Designing a nanobody against a CheW-like domain-containing protein

The target was a CheW-like domain-containing protein from Deferribacter, possibly a single domain of it: MFLLFDYNQKTLAVNLYDVKNIVLTEDIYPLPFIGNILLGLVNIKGELLPVFNLNTIFKDNFISASKKLISFQNGYNFLIPSDGKIFIENEPGEKIETNLENEFIKANYKCNRKIINLLNLNKIKDQINNTLLKEAK

The starting binder was a nanobody, numbered here sequentially along its chain: QVQLVESGGGLVQAGGSLRLSCAASGIDFNRFFMAWYRQDPGKQRALVARIIGPGVTHYDDSVKGRFTISRDNAKNTVHLQMNSLKPEDTAVYYCNAYDLQTSEQYWGQGTQVTVSS

Computed backbone of the complex, before any changes:
Amino acid sequence: MFLLFDYNQKTLAVNLYDVKNIVLTEDIYPLPFIGNILLGLVNIKGELLPVFNLNTIFKDNFISASKKLISFQNGYNFLIPSDGKIFIENEPGEKIETNLENEFIKANYKCNRKIINLLNLNKIKDQINNTLLKEAK
Amino acid sequence: QVQLVESGGGLVQAGGSLRLSCAASGIDFNRFFMAWYRQDPGKQRALVARIIGPGVTHYDDSVKGRFTISRDNAKNTVHLQMNSLKPEDTAVYYCNAYDLQTSEQYWGQGTQVTVSS
């Protein structure tokens, strides 16, 4: 089962078992020196969590008008922005061979005549942690 | 037309159990997150439990291990099984639906749960 969401005319996916909530916010606190990797921090019930910049994965300059952030459980202490439709897919299509060297894409699926990019949350977590460790020194 | 109707509240002694039910209409579970909230007198509503998919749930720490949220897609209902009830669980409980597309929330009328010592 996947949570599917739009970003910059792409359909992205995460494993539904990792999803916690959809957060609606306007209060992202930008961080200097890391805007390519993180959009900033957001306060969720007194905890500051990083918001990953998906432009890192796709190397574009897209800015979403949507205020929807996907939050996670299972040790993924960050949020991912979305850009439009969000829905649950119980029956993802066939997994297709991934021949791209994009470490942030775990797999591709063909679902309803669309290509779905399943995000690699572990690689995203590693990138965020490496970025925050450099800032903390 | 989203409509949510709660039932199953009432008075129960501490240590007892209740099962809350929420009849949902106009809901596509692939488009909505479902939850139970509580409201204490003079406070804002607080999340108790959320269900976003089969076996995909989240609980407030105060109810973990005692409460279970579930859904029945065939009957279009959401349930909160409340076990080992404490007087601190006394509140009005609300069924909530969150529309993933519009970000709008829908609420039921609420059902009173009263736990006596």

All structures and binding outcomes were computed by a model, and none was measured experimentally.

The first design carried Thr57Ile in the binder's CDR2, where threonine only grazed target Gln73. With this swap, the binder was predicted to bind less tightly. No reliable pose emerged, so the cause was unclear, and the starting sequence remained the working design.

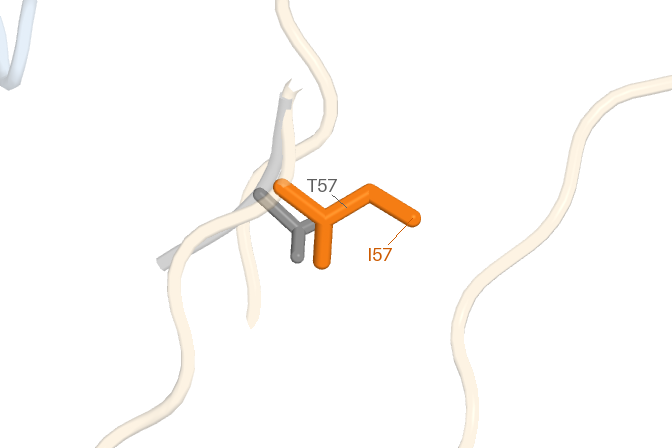
Thr57Ile, with no target residue near enough to draw; close-ups show old side chains in gray, new ones in orange and target residues in blue. In every panel, a dashed line is a polar contact in that particular model; the discussion ignores those that don't recur across predictions.

Gly53Tyr, also in CDR2, replaced a glycine that brushed target Leu16. The predicted consequence was impaired binding, again without a trustworthy pose. A bulky ring may not have fitted where there had been no side chain, and glycine stayed.

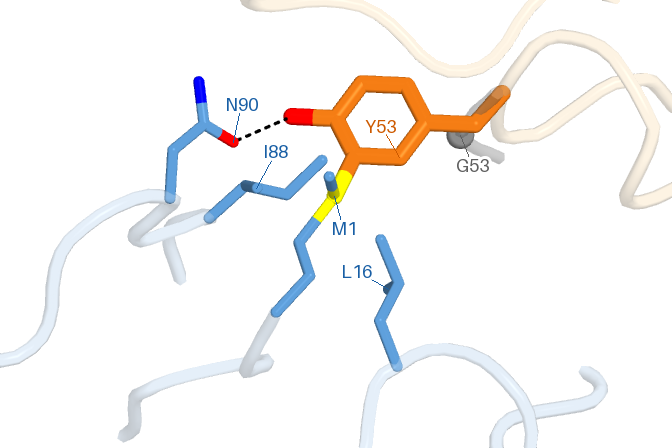
Gly53Tyr with target Met1, Leu16, Ile88 and Asn90.

Tyr98Leu changed a CDR3 residue that rested against target Ile22. Following this swap, the complex showed greatly improved predicted binding. Leucine only skimmed target Asn21 and Ile22, but binder Leu100 now reached target Ile88. Removing the large ring probably let the loop settle better. This became the working design.

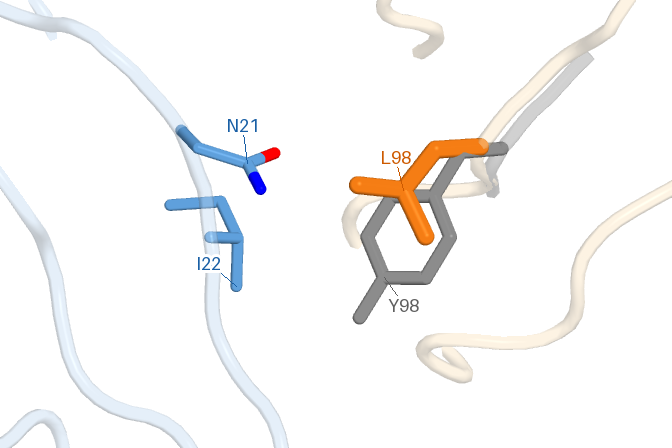
Tyr98Leu with target Asn21 and Ile22.

Leu100Ile + Ser103Ala altered CDR3 further. Leu100 had packed against target Ile86 and Ile88 and made a backbone hydrogen bond to target Lys68, while Ser103 lay against target Leu24. The model indicated a stronger interface, and both swaps were kept. Ile100 touched target Ile22, Ile86 and Phe87, and Ala103 stayed on Leu24. The Lys68 bond disappeared, as did binder Asn30's hydrogen bonds to target Ile88 and Asn90 and binder Phe33's contact with target Leu3. Better nonpolar packing may have outweighed these losses, though this design could not apportion the credit.

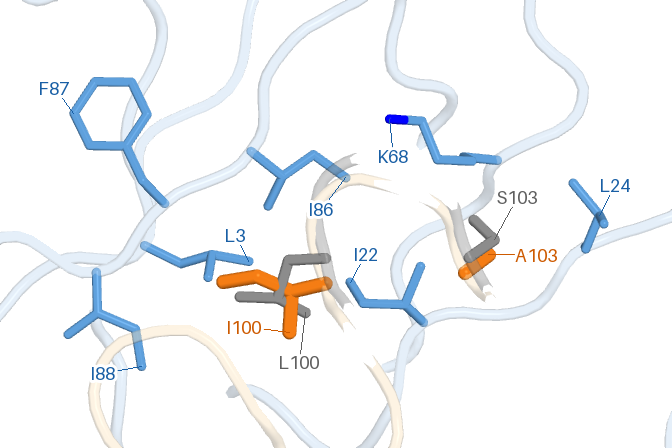
Leu100Ile + Ser103Ala with target residues including Ile22, Leu24, Ile86 and Phe87.

Gln101Asp replaced a CDR3 glutamine that hydrogen-bonded through its backbone to target Lys68 and also bonded to the backbone of target Ile86. With aspartate, the binder was predicted to bind more tightly. Both bonds persisted, joined by a salt bridge to Lys68 and packing against target Lys85. A shorter polar side chain seemed to suit the site, and it was carried forward.

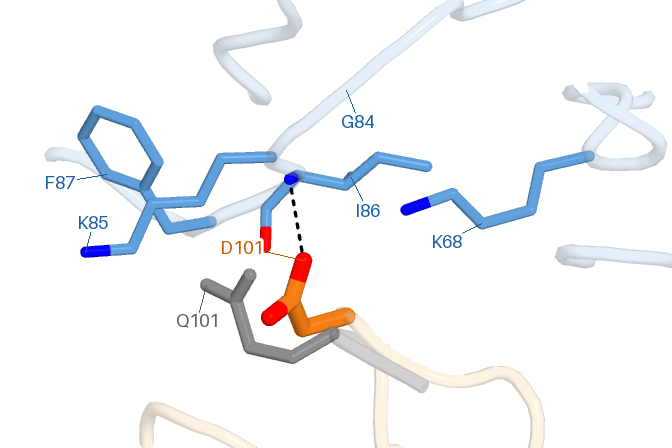
Gln101Asp with target Lys68, Lys85 and Ile86.

Ala103Ser restored serine where the binder's alanine met target Leu24. What followed was a loss of predicted binding. Serine touched the same leucine, but its hydroxyl was probably a poorer partner for that greasy surface. Alanine stayed, and the reversal suggested that it had contributed to the earlier paired gain.

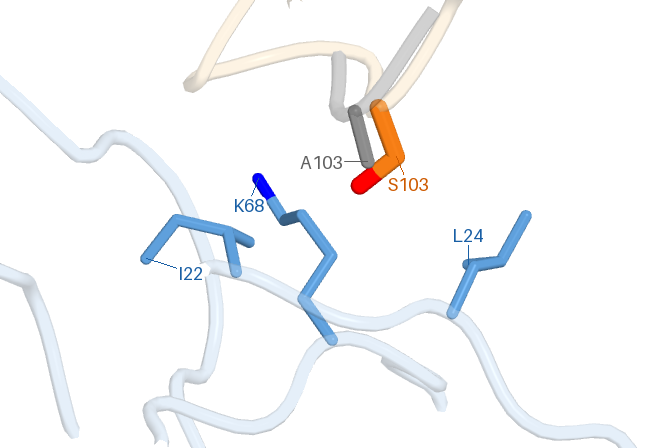
Ala103Ser with target Ile22, Leu24 and Lys68.

Phe33Arg changed a CDR1 residue whose ring lay across target Val19, Asn21 and Ile22. Afterward, the complex showed severely impaired predicted binding, and the model could not place the binder confidently. A charged side chain was presumably costly to bury on this largely nonpolar patch. Phenylalanine was retained.

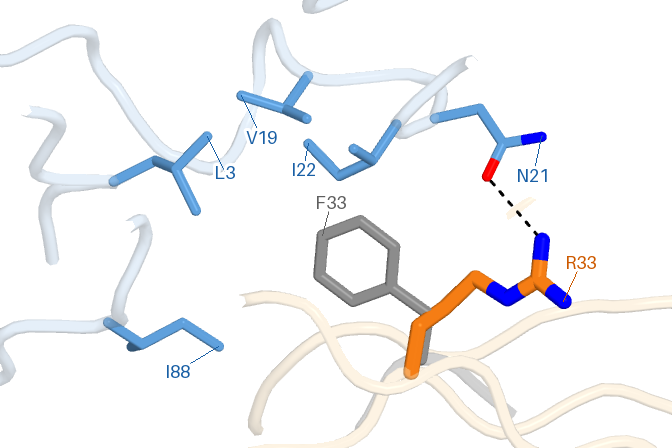
Phe33Arg with target residues including Val19, Asn21 and Ile22.

His58Asp replaced a CDR2 histidine that leaned on target Lys20. According to the model, the interface remained about as strong. Aspartate formed a salt bridge with that lysine, but the attraction may only have repaid the cost of shedding water and losing the ring's packing. The working design kept histidine.

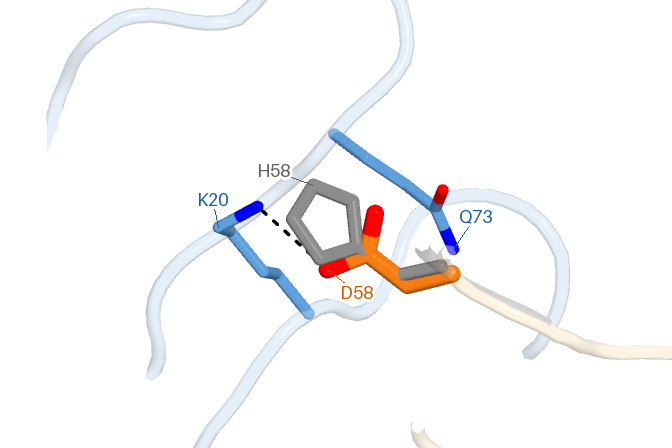
His58Asp with target Lys20 and Gln73.

Asp101Asn removed the charge from the binder residue that paired with target Lys68, touched Lys85 and bonded to the Ile86 backbone. With asparagine, the binder was predicted to bind about as tightly. The salt bridge and Lys85 contact vanished, while the hydrogen bonds to Lys68 and Ile86 survived. Short length and polarity therefore seemed to matter more than charge. Aspartate remained in place.

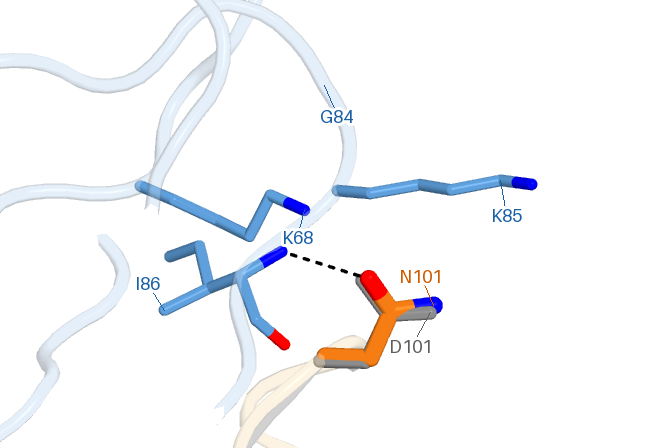
Asp101Asn with target Lys68, Lys85 and Ile86.

His58Leu again changed the binder histidine lying against target Lys20. The computed effect was enhanced binding. Leucine packed against both Lys20 and target Gln73; elsewhere, binder Ala103 reached target Ile22, and binder Arg50 left target Asn21. Lysine has a long hydrocarbon stem, and covering it may have been worth more than pairing with its charge. Leu58 joined the working design.

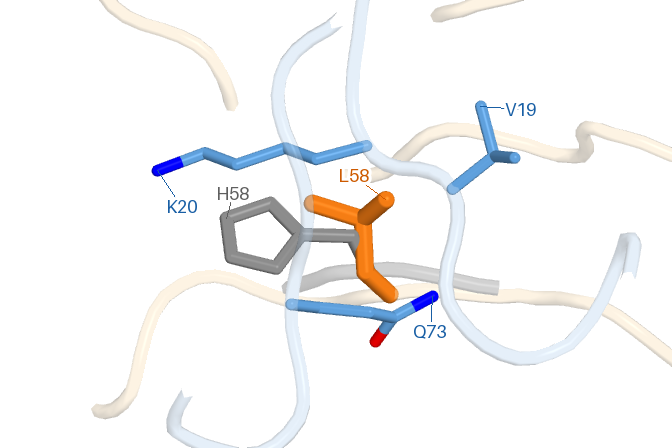
His58Leu with target Val19, Lys20 and Gln73.

Val56Tyr enlarged a CDR2 residue that sat against target Leu16 and Tyr17, in a helix. Following the swap, predicted binding was impaired. Tyrosine additionally reached target Met1, but binder Phe33 lost target Asn21 and Ile22, and binder Ile52 lost target Lys20. The ring may have levered the binder away from those neighbors, and valine stayed.

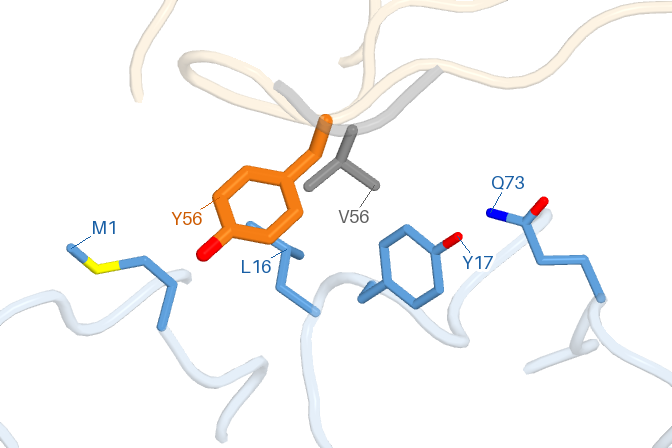
Val56Tyr with target Met1, Leu16, Tyr17 and Gln73.

Ile100Thr introduced a hydroxyl where the binder's isoleucine now lay along target Ile86, Phe87 and Ile88. The model pointed to a weaker interface. Threonine touched target Ile22 and Ile86 and bonded to the Ile86 backbone, but gave up Phe87 and Ile88. Binder Phe33 picked up Ile88, while binder Ala103 lost Ile22. The new bond apparently could not replace the hydrophobic packing, so isoleucine was retained.

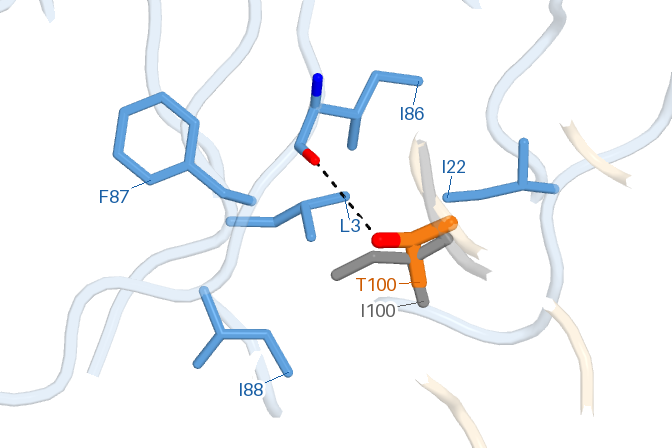
Ile100Thr with target residues including Ile22, Ile86, Phe87 and Ile88.

Val56Leu + Ile100Leu changed both the valine on target Leu16 and Tyr17 and the isoleucine on target Ile86, Phe87 and Ile88. With this pair, the binder was predicted to bind far less tightly. Leu56 reached target Met1, and Leu100 lost Phe87. Binder Phe33 shifted from target Asn21 and Ile22 to Leu16 and Ile88, binder Ile52 left target Lys20, and binder Asn30 regained its backbone bond to Ile88. The binder seemed to have been reseated less favorably, though neither swap could be blamed alone. Neither was kept.

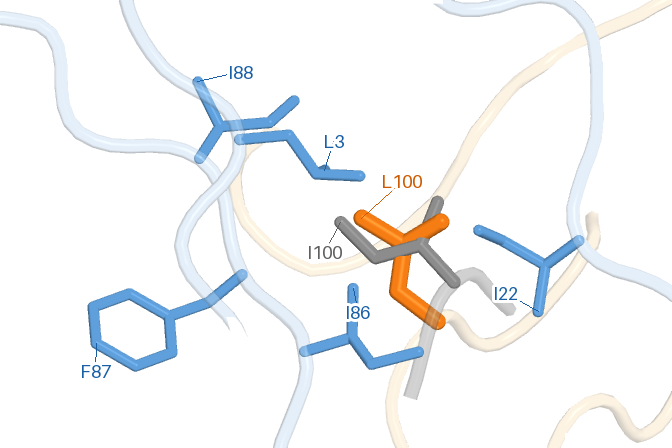
Ile100Leu, one swap of the pair, with target residues including Ile86, Phe87 and Ile88.

Asp101Ile put a nonpolar side chain in place of the binder aspartate that engaged target Lys68 and the Ile86 backbone. The predicted result was a large impairment. Of those interactions, only the backbone bond to Lys68 remained. Binder Ile100 gained target Ile22, but binder Leu98 lost it, and binder Phe33 lost target Asn21. Since asparagine had been tolerated, losing the side chain's ability to hydrogen-bond was a likelier cause than losing its charge. Aspartate stayed.

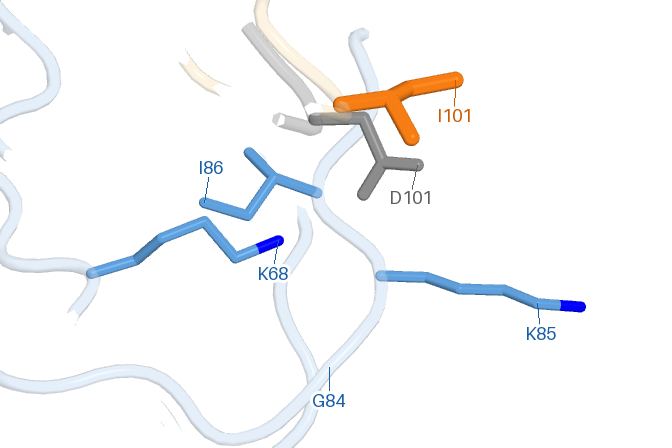
Asp101Ile with target Lys68, Lys85 and Ile86.

Val56Phe returned to the binder valine beside target Leu16 and Tyr17. After this swap, the complex showed much poorer predicted binding, and valine was kept. Phenylalanine reached target Met1, while binder Phe33 lost target Asn21 and binder Ile52 lost target Lys20. Every larger residue at position 56 had come with that same trade, suggesting limited room. The contacts did not explain why phenylalanine fared worse than tyrosine.

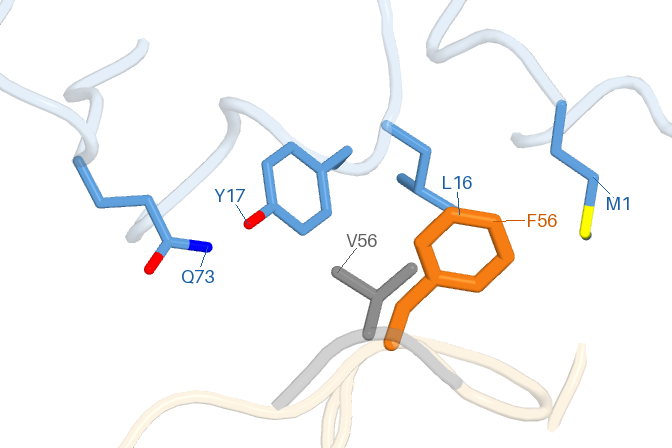
Val56Phe with target Met1, Leu16, Tyr17 and Gln73.

Arg50His replaced a CDR2 arginine that hydrogen-bonded to the backbone of target Lys20. The model indicated a greatly weakened interface. Yet histidine kept that bond and touched target Asn21, and binder Ile52 gained target Val19, so the contacts did not account for the drop. Arginine remained.

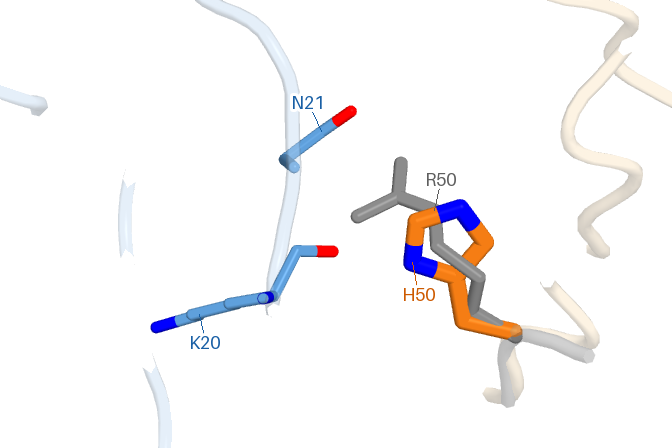
Arg50His with target Lys20 and Asn21.

Arg50Lys + Leu58Gln changed the binder arginine bonded to the target's Lys20 backbone and the binder leucine covering Lys20 and Gln73. With these swaps, the binder was predicted to bind less tightly. Lys50 kept the backbone bond and added one to target Asn21. Gln58 bonded to the backbone of target Val19 and Lys20 and still touched Gln73, while binder Ile52 moved from Lys20 to Val19. The added bonds may not have compensated for lost packing on Lys20, but the swaps' effects could not be separated. Both were set aside.

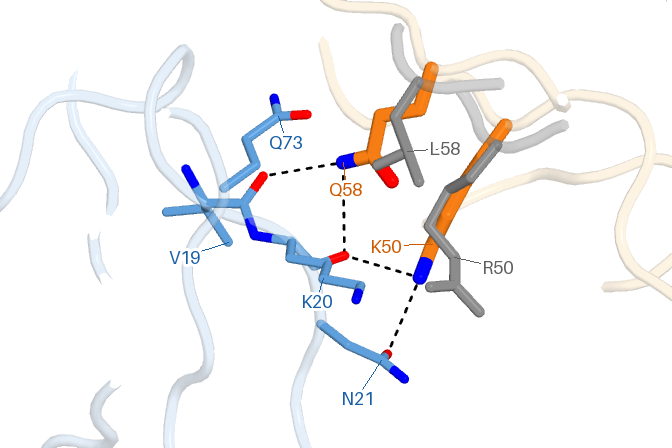
Arg50Lys + Leu58Gln with target Val19, Lys20, Asn21 and Gln73.

The best design overall carried His58Leu + Tyr98Leu + Leu100Ile + Gln101Asp + Ser103Ala. It had a confidently modelled interface and was predicted to bind far better than the starting nanobody.

Its sequence was: QVQLVESGGGLVQAGGSLRLSCAASGIDFNRFFMAWYRQDPGKQRALVARIIGPGVTLYDDSVKGRFTISRDNAKNTVHLQMNSLKPEDTAVYYCNALDIDTAEQYWGQGTQVTVSS

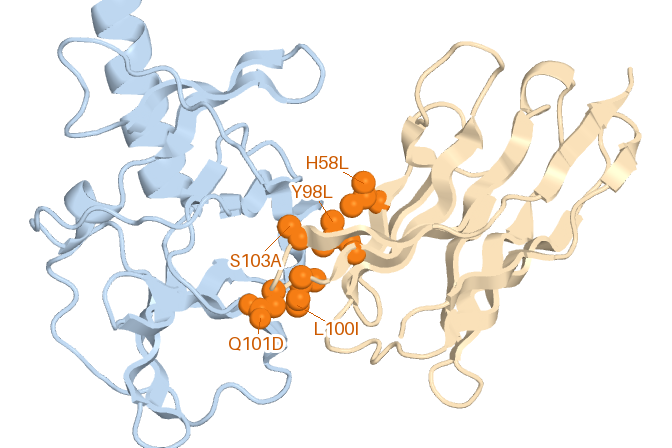
The final complex, with the target in pale blue, the binder in pale orange and side chains that differ from the start as orange spheres.

For this target, the predictions favored well-fitted nonpolar side chains along its strands: binder Phe33 over target Val19, Asn21 and Ile22, Leu98 beside Ile22, Ile100 along Ile86 to Ile88, and a small Ala103 against Ile22 and Leu24. In CDR2, they favored a compact Val56 on the target's Leu16 and Tyr17 and Leu58 on its Lys20 and Gln73, with binder Ile52 still touching Leu16 and Lys20. The preferred polar anchors were binder Arg50 at the target's Lys20 backbone and a short aspartate or asparagine at binder position 101, facing target Lys68 and Ile86.

The predictions disfavored rings at binder positions 53, 56 and 98, arginine at 33, histidine at 50, hydroxyls at 100 and 103, and isoleucine at 57 or 101. Extra hydrogen bonds and salt bridges did not reliably improve computed binding, whereas swaps that pulled Phe33 off the target's Asn21 consistently came with a weaker prediction.